Student: The target is C-type lectin lectoxin-Thr1, from Ostreidae.

Its sequence: MGSYLFPTLLIIIVSLKQSAGRCGHGRVEYGGKCYWFVKEPKTFFDALMVAYRARCQLLELQNKKEQWWLDLYLRLQGMNSVWLGFTDIQKEGHWIALSNRTKMTYSSWKRGEPNNAGGKEHCAVYTTEALGWIDYNCTGKLQFVCKY

The starting minibinder: WTRRERLKMESADLFAELLELMAKNPDASMEYPRKFLDIMFKFQEYQRDPNPKLSDLEELIKEIRELIKKLQ

Here is the predicted structure of the unmutated complex.
Amino acid sequence: MGSYLFPTLLIIIVSLKQSAGRCGHGRVEYGGKCYWFVKEPKTFFDALMVAYRARCQLLELQNKKEQWWLDLYLRLQGMNSVWLGFTDIQKEGHWIALSNRTKMTYSSWKRGEPNNAGGKEHCAVYTTEALGWIDYNCTGKLQFVCKY
Amino acid sequence: WTRRERLKMESADLFAELLELMAKNPDASMEYPRKFLDIMFKFQEYQRDPNPKLSDLEELIKEIRELIKKLQ
């Protein structure tokens, strides 16, 4: 009698989490904000253009709680590395947030990063492998997260 | 509509054209990354501003047209 309700309800709950009503289809709610996890790899600027058209922002991690949630959810989605909305393209070593051109208030660089390997790494990436941030060539193709 | 409103609309149309050009040519975004970011930041600032200077809008429009020409 009750056992059929539990498996069905769990499947519905998982489906509703992936398609959260407040955030719309394909978005996930966390901390009162909505996140679109985009699995198609794009260059940094292509990801930025997708975000512009979708009227969301390339994810700018704000604190450790958001980062831990991001890490968990990336793993659940089968994702590993995602672009962050931070860059030093304008001036090497001076990392800024794309949303407001200001210096970052939170960062979680992997030890030894950013290292600008090869002199061409000007875009920030979160990677589950490092549990932190690396700088990366902006022409690489990576998945990304867009925040509403 | 005012001249300011027309220039804001024109800058938005041109910025959309720039994005379409870059989408068709994926490597184009990396030819002038600093110039593109400069344009993007100005565009965002002027769109948020209820009263941007007309000269700033005109210069932004010129900068967008120049970048489009370089990428074609």
């Amino acid at each position: 009698m009750g056992s059929y309700l539990f498996p069905t309800l769990l499947i519905i709950i998982v489906s509703l989490k992936q398609s959260a009503g407040r955030c719309g289809h394909g978005r996930v709610e966390y901390g009162g904000k909505c996140y679109w996890f985009v699995k198609e790899p794009k260059t940094f600027f292509d990801a930025l253009m997708v975000a512009y058209r979708a009227r969301c922002q390339l994810l700018e991690l704000q604190n450790k709680k958001e980062q831990w949630w991001l890490d968990l959810y990336l793993r659940l989605q089968g994702m590993n590395s995602v672009w962050l909305g931070f860059t030093d393209i304008q001036k090497e070593g001076h990392w800024i947030a794309l949303s407001n051109r200001t210096k970052m208030t939170y960062s979680s660089w992997k030890r030894g990063e950013p290292n600008n390997a090869g002199g061409k790494e000007h875009c920030a990436v979160y990677t589950t492998e490092a549990l932190g941030w690396i700088d990366y060539n902006c022409t690489g193709k990576l998945q990304f997260v867009c925040k509403y | 509509w005012t001249r300011r409103e027309r220039l804001k609309m024109e800058s938005a149309d041109l910025f959309a054209e720039l994005l379409e050009l870059m989408a068709k040519n994926p490597d184009a975004s990396m030819e002038y990354p600093r110039k593109f970011l400069d344009i993007m930041f100005k565009f965002q600032e002027y769109q948020r501003d209820p009263n941007p200077k007309l000269s700033d809008l005109e210069e932004l429009i010129k900068e967008i047209r120049e970048l489009i020409k370089k990428l074609q």

Tutor: The structures here are modeled, and every effect on binding is a prediction drawn from them, not a measurement.

Student: What does F41Y do in the binder's second helix?

Tutor: It gives a predicted loss. Neither the Phe41 design nor the Tyr41 variant can be placed reliably on the target, so contacts cannot explain the cost of the added hydroxyl. The starting sequence remains the template, the best design so far, on which the next substitution is made.

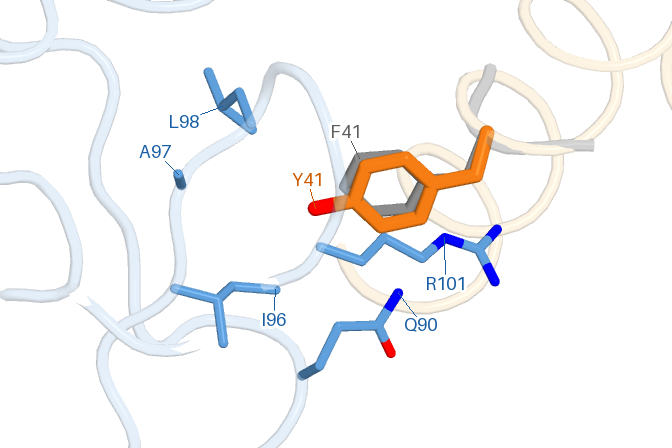
F41Y, with the old side chain in gray, the new one in orange, and target residues including Gln90, Ile96 and Leu98 in blue. These views use one predicted model apiece and draw its polar contacts as dashes; the text goes by what most predictions agree on, which may be fewer bonds.

Student: And M40F, one position earlier?

Tutor: That is predicted to be advantageous. With Met40 the binding arrangement is uncertain, whereas Phe40 rests against Leu48 in a helix of the target. A rigid, nonpolar ring may give the binder a better anchor there than flexible methionine does. This variant becomes the template.

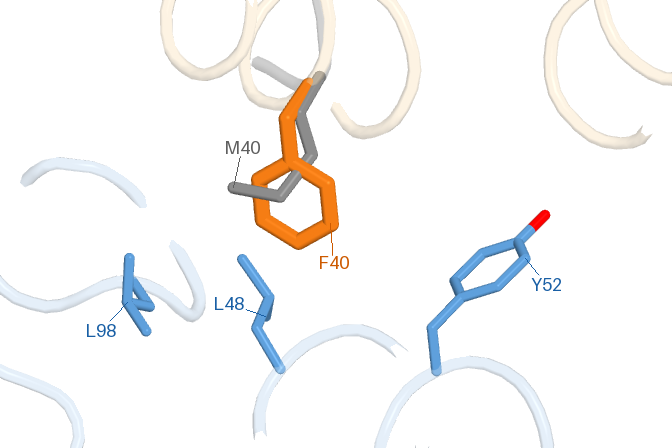
M40F beside the target's Leu48, Tyr52 and Leu98.

Student: How does D38N fare in the same helix?

Tutor: It is predicted to be tolerated, with essentially no change. Asp38 only grazes the target's Gln90 and Arg101, and Asn38 keeps just a faint contact with Gln90. The negative charge seems to contribute little, and the template keeps Asp38.

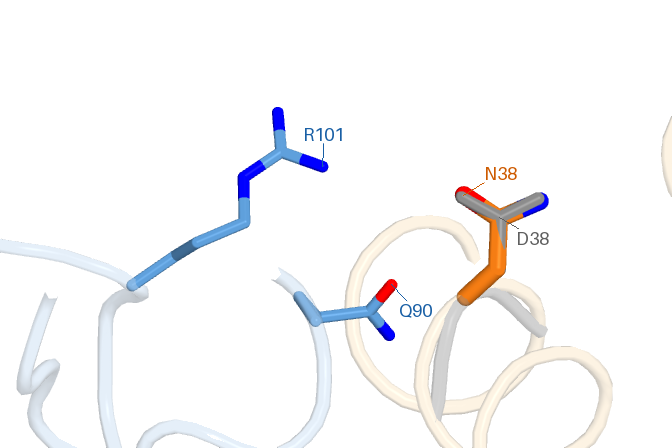
D38N with the target's Gln90 and Arg101.

Student: What about F36E, also in the second helix?

Tutor: The result is a large predicted loss. Phe36 lies against the target's Phe45, while the Glu36 variant has no dependable placement at all. A charged carboxylate is costly to strip of water, which probably makes it a poor partner for that aromatic surface. Phe36 stays.

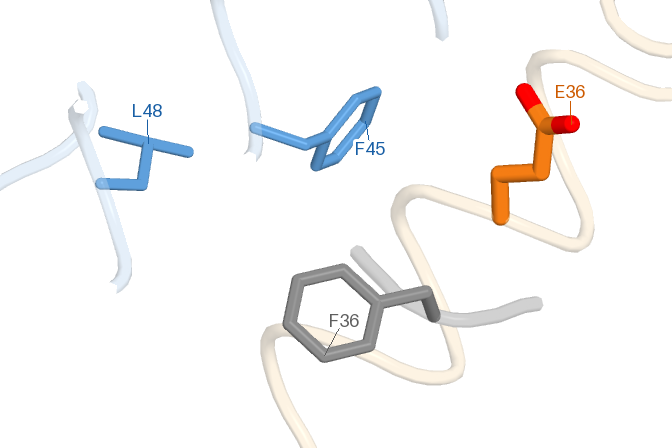
F36E near the target's Phe45 and Leu48.

Student: What happens next door with L37R?

Tutor: It is predicted to be severely damaging. Leu37 sits against the target's Phe45, Ile89 and Gln90, but with Arg37 no clear binding arrangement emerges. The site likely has trouble accommodating a long, charged side chain in place of a nonpolar one. The template is unchanged.

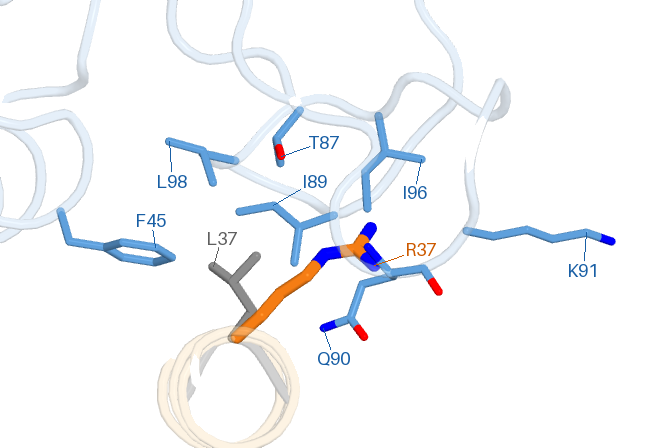
The L37R variant laid onto the earlier design's pose, with target residues including Phe45, Ile89 and Gln90.

Student: Back at binder position 38, what does D38E do?

Tutor: The predicted effect is neutral. Glu38 keeps the charge and is one carbon longer, yet it only brushes the target's Gln90, without Asp38's marginal contact with Arg101. Together with D38N, this suggests a forgiving position, at least among similar polar residues. Asp38 is retained.

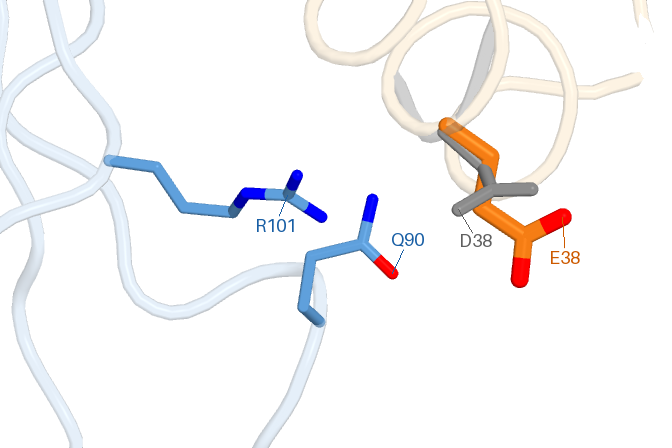
D38E alongside the target's Gln90 and Arg101.

Student: And L37M, just before it in the helix?

Tutor: This brings a predicted gain. Met37 keeps leucine's contacts with the target's Ile89 and Gln90 but gives up Phe45. Elsewhere, the binder's Met22 trades the target's Met49 for Phe45, while the binder's Phe36 and Phe40 pick up the target's Leu48 and Leu98, respectively. The binder's Met30 leaves the target's Cys138, and binder Pro33 leaves target Phe45.

Methionine is nonpolar like leucine, but unbranched, and may let the surrounding side chains settle into a better fit. It joins Phe40 in the template.

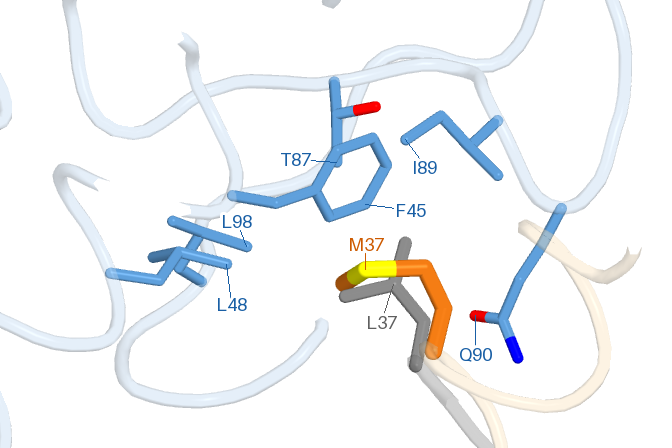
L37M among target residues including Phe45, Ile89, Gln90 and Leu98.

Student: What comes of P26H, in the loop between the binder's first two helices?

Tutor: A large predicted gain. Neither Pro26 nor His26 makes lasting contact with the target, but their neighbors change partners. The binder's Met30 moves from the target's Thr139 to Ile89 and His122, and the binder's Ser29 releases the target's Phe45. Proline restricts the backbone, so replacing it may allow Met30 a better position, though that is only an inference. His26 is carried forward.

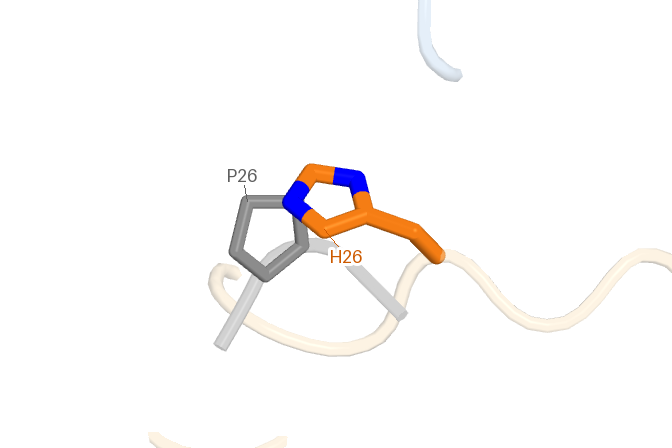
P26H, with no target residue close enough to be drawn.

Student: How about M22Y in the first helix?

Tutor: That substitution is predicted to be very damaging. Tyr22 meets the target's Phe45, as Met22 does. However, the binder's Met30 slips from the target's Ile89 and His122 back to Thr139, and binder Phe40 loses target Leu48, while binder Ala23 gains target Met49. The bulkier ring may shift the binder at the expense of more useful contacts. Met22 stays.

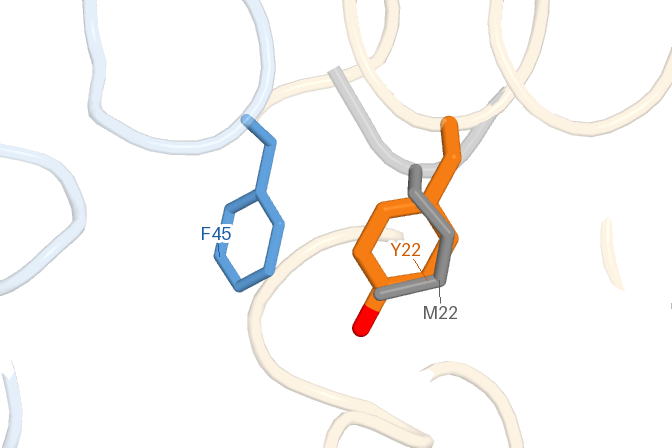
M22Y next to the target's Phe45.

Student: What is the effect of K53P, in the loop after the second helix?

Tutor: It is predicted to be tolerated, without any benefit. Neither Lys53 nor Pro53 engages the target consistently, and this loop apparently accepts both a stiffer backbone and the removal of a charge. The template keeps Lys53.

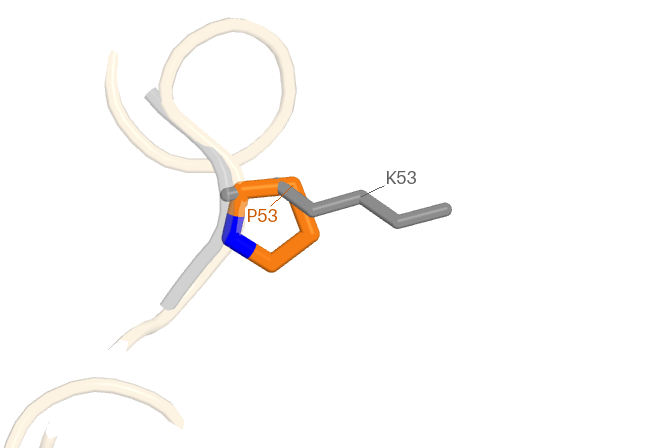
K53P, with no target residue near enough to appear.

Student: Returning to the second helix, what does F40I do?

Tutor: It causes a large predicted loss. Phe40 spans the target's Leu48 and Leu98, whereas Ile40 merely skims Met49. The binder's Met22 also loses the target's Phe45. Being hydrophobic is evidently not enough here: isoleucine is shorter and branches near the backbone, so it probably cannot fill the space the ring occupies. Phe40 is kept.

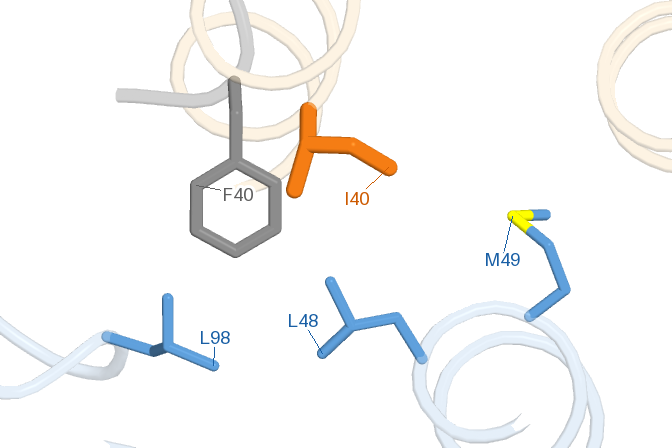
F40I with the target's Leu48, Met49 and Leu98.

Student: And M22F in the first helix?

Tutor: A predicted loss, though smaller than with tyrosine. Phe22 preserves methionine's contact with the target's Phe45, and the binder's Ala23 again picks up the target's Met49. Tyrosine's hydroxyl may explain its extra cost, but even the plain ring seems to fit less well than methionine. The template stands.

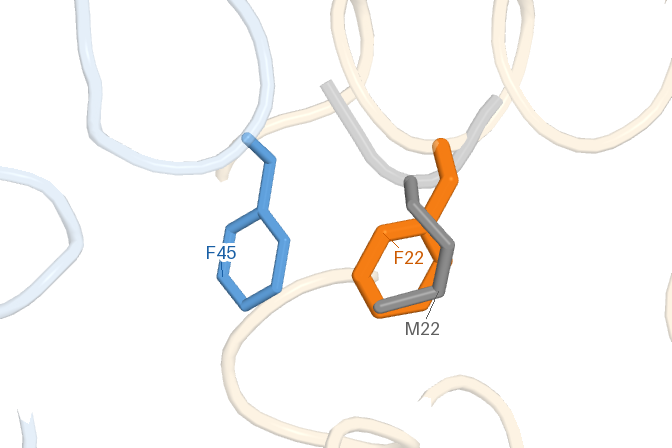
M22F beside the target's Phe45.

Student: What about R34W, early in the second helix?

Tutor: It is predicted to be damaging. Arg34 lies against the target's Ile89 and hydrogen-bonds to its backbone. Trp34 instead rests on the target's Gln90, with hydrogen bonding that involves both residues' backbones, while the binder's Asp38 loses the hydrogen bond it makes to Gln90 in the current template. The new contacts apparently do not repay those surrendered, so Arg34 remains.

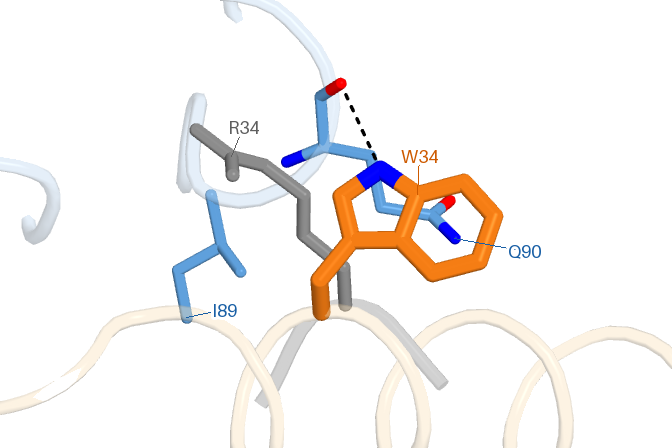
R34W with the target's Ile89 and Gln90.

Student: How does F40L compare with the template?

Tutor: It comes out as a predicted loss. Phe40's contacts with the target's Leu48 and Leu98 disappear, and Leu40 finds no stable partner. Leucine suits a helix better than isoleucine, which may be why it costs less, but it too seems to lack the ring's reach. The substitution is dropped.

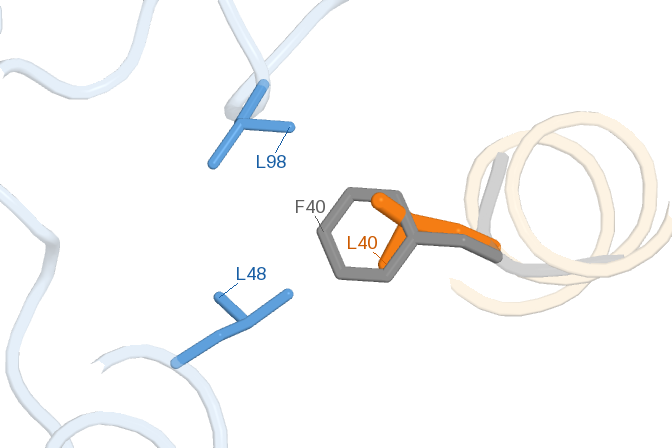
F40L near the target's Leu48 and Leu98.

Student: What does M22L do in the first helix?

Tutor: The variant shows a predicted loss. Both Met22 and Leu22 touch the target's Phe45, so the contacts do not explain the difference. Given the tyrosine and phenylalanine results, methionine's slim, flexible chain may fit where branched or aromatic ones are awkward. Met22 is retained.

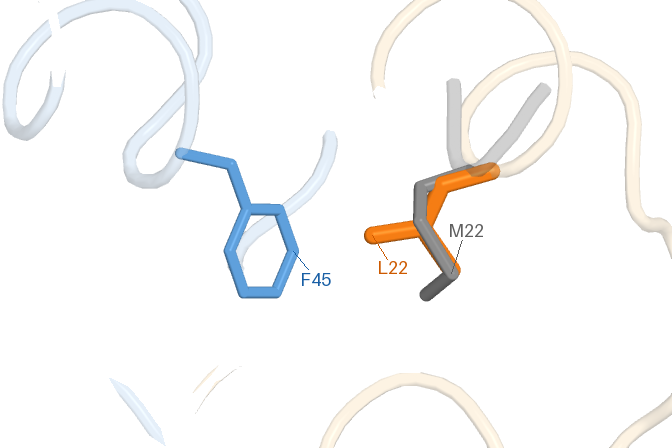
M22L and the target's Phe45, with the old binder laid onto the new pose.

Student: And F40M, which restores the starting residue at that position?

Tutor: The reversal is predicted to be damaging. Met40 contacts the target's Met49 and Tyr52 in place of Leu48 and Leu98. Binder Leu19 gains target Asp46, but binder Met22 loses target Phe45. Of the residues tried at position 40, only phenylalanine is seen bridging the target's helix and its Leu98 loop, which plausibly explains its advantage. It stays in the template.

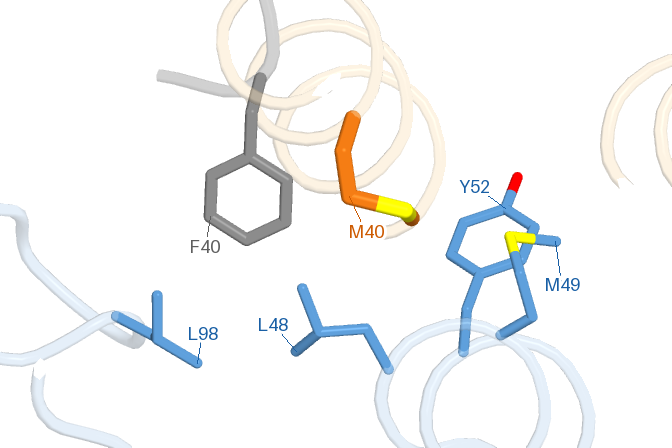
F40M among the target's Leu48, Met49, Tyr52 and Leu98.

Student: What happens with A16M in the first helix?

Tutor: There is a predicted loss. Ala16 hardly reaches the target's Tyr52, while Met16 presses against both Tyr52 and Arg53. These added contacts do not account for the result, although the larger side chain might crowd its neighbors. Ala16 is kept.

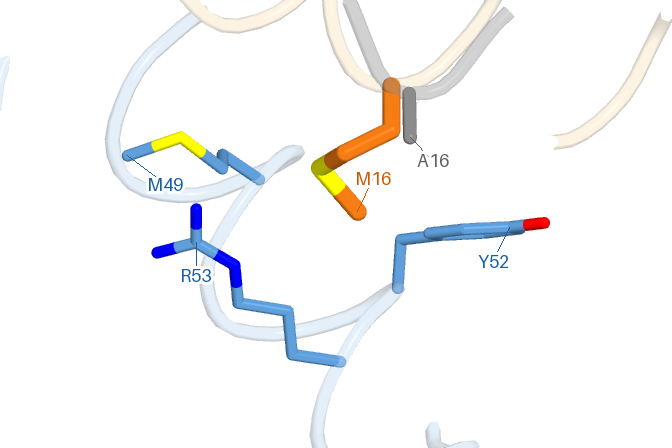
A16M with the target's Met49, Tyr52 and Arg53.

Student: Which design is best overall?

Tutor: The template carrying P26H/L37M/M40F. It is a large predicted gain over the start and has a confidently modeled interface.

Its sequence: WTRRERLKMESADLFAELLELMAKNHDASMEYPRKFMDIFFKFQEYQRDPNPKLSDLEELIKEIRELIKKLQ

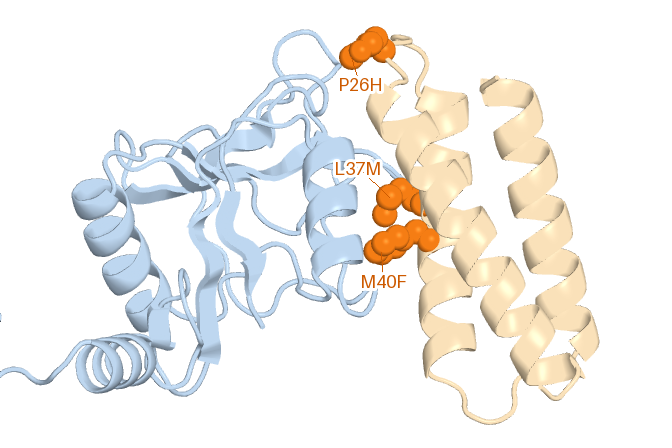
The whole final complex, with the target in pale blue, the binder in pale orange and the side chains changed by P26H/L37M/M40F as orange spheres.

Student: So what does this target want from a binder?

Tutor: The predictions favor nonpolar coverage of two areas. One is the target's helical face of Phe45, Leu48, Met49 and Tyr52, covered by the binder's Phe15, Leu19, Met22, Ala23, Phe36 and Phe43. The other is the target's loop surface around Ile89, Gln90 and Leu98, met by the binder's Met30, Met37 and Phe41. The binder's Phe40 links the two.

Polar contacts complete the modeled interface. The binder's Glu20 forms a salt bridge with the target's Arg53, and binder Asp38 hydrogen-bonds to target Gln90. The binder's Arg34, Gln44 and Arg48 hydrogen-bond to the target backbone at Ile89, Leu98 and Ser99, respectively. Many of these binder positions are never varied, so their individual importance is unknown.

Where there are comparisons, the predictions favor phenylalanine at binder positions 36 and 40, flexible methionine at 22 and 37, arginine at 34, a small alanine at 16, and histidine over proline at 26. Positions 38 and 53 tolerate the substitutions tried. The changes to avoid are glutamate at 36, arginine at 37, aliphatic replacements at 40, rings or leucine at 22, tryptophan at 34 and methionine at 16. Tyrosine at 41 is also disfavored, though that evidence comes only from the uncertainly placed starting design.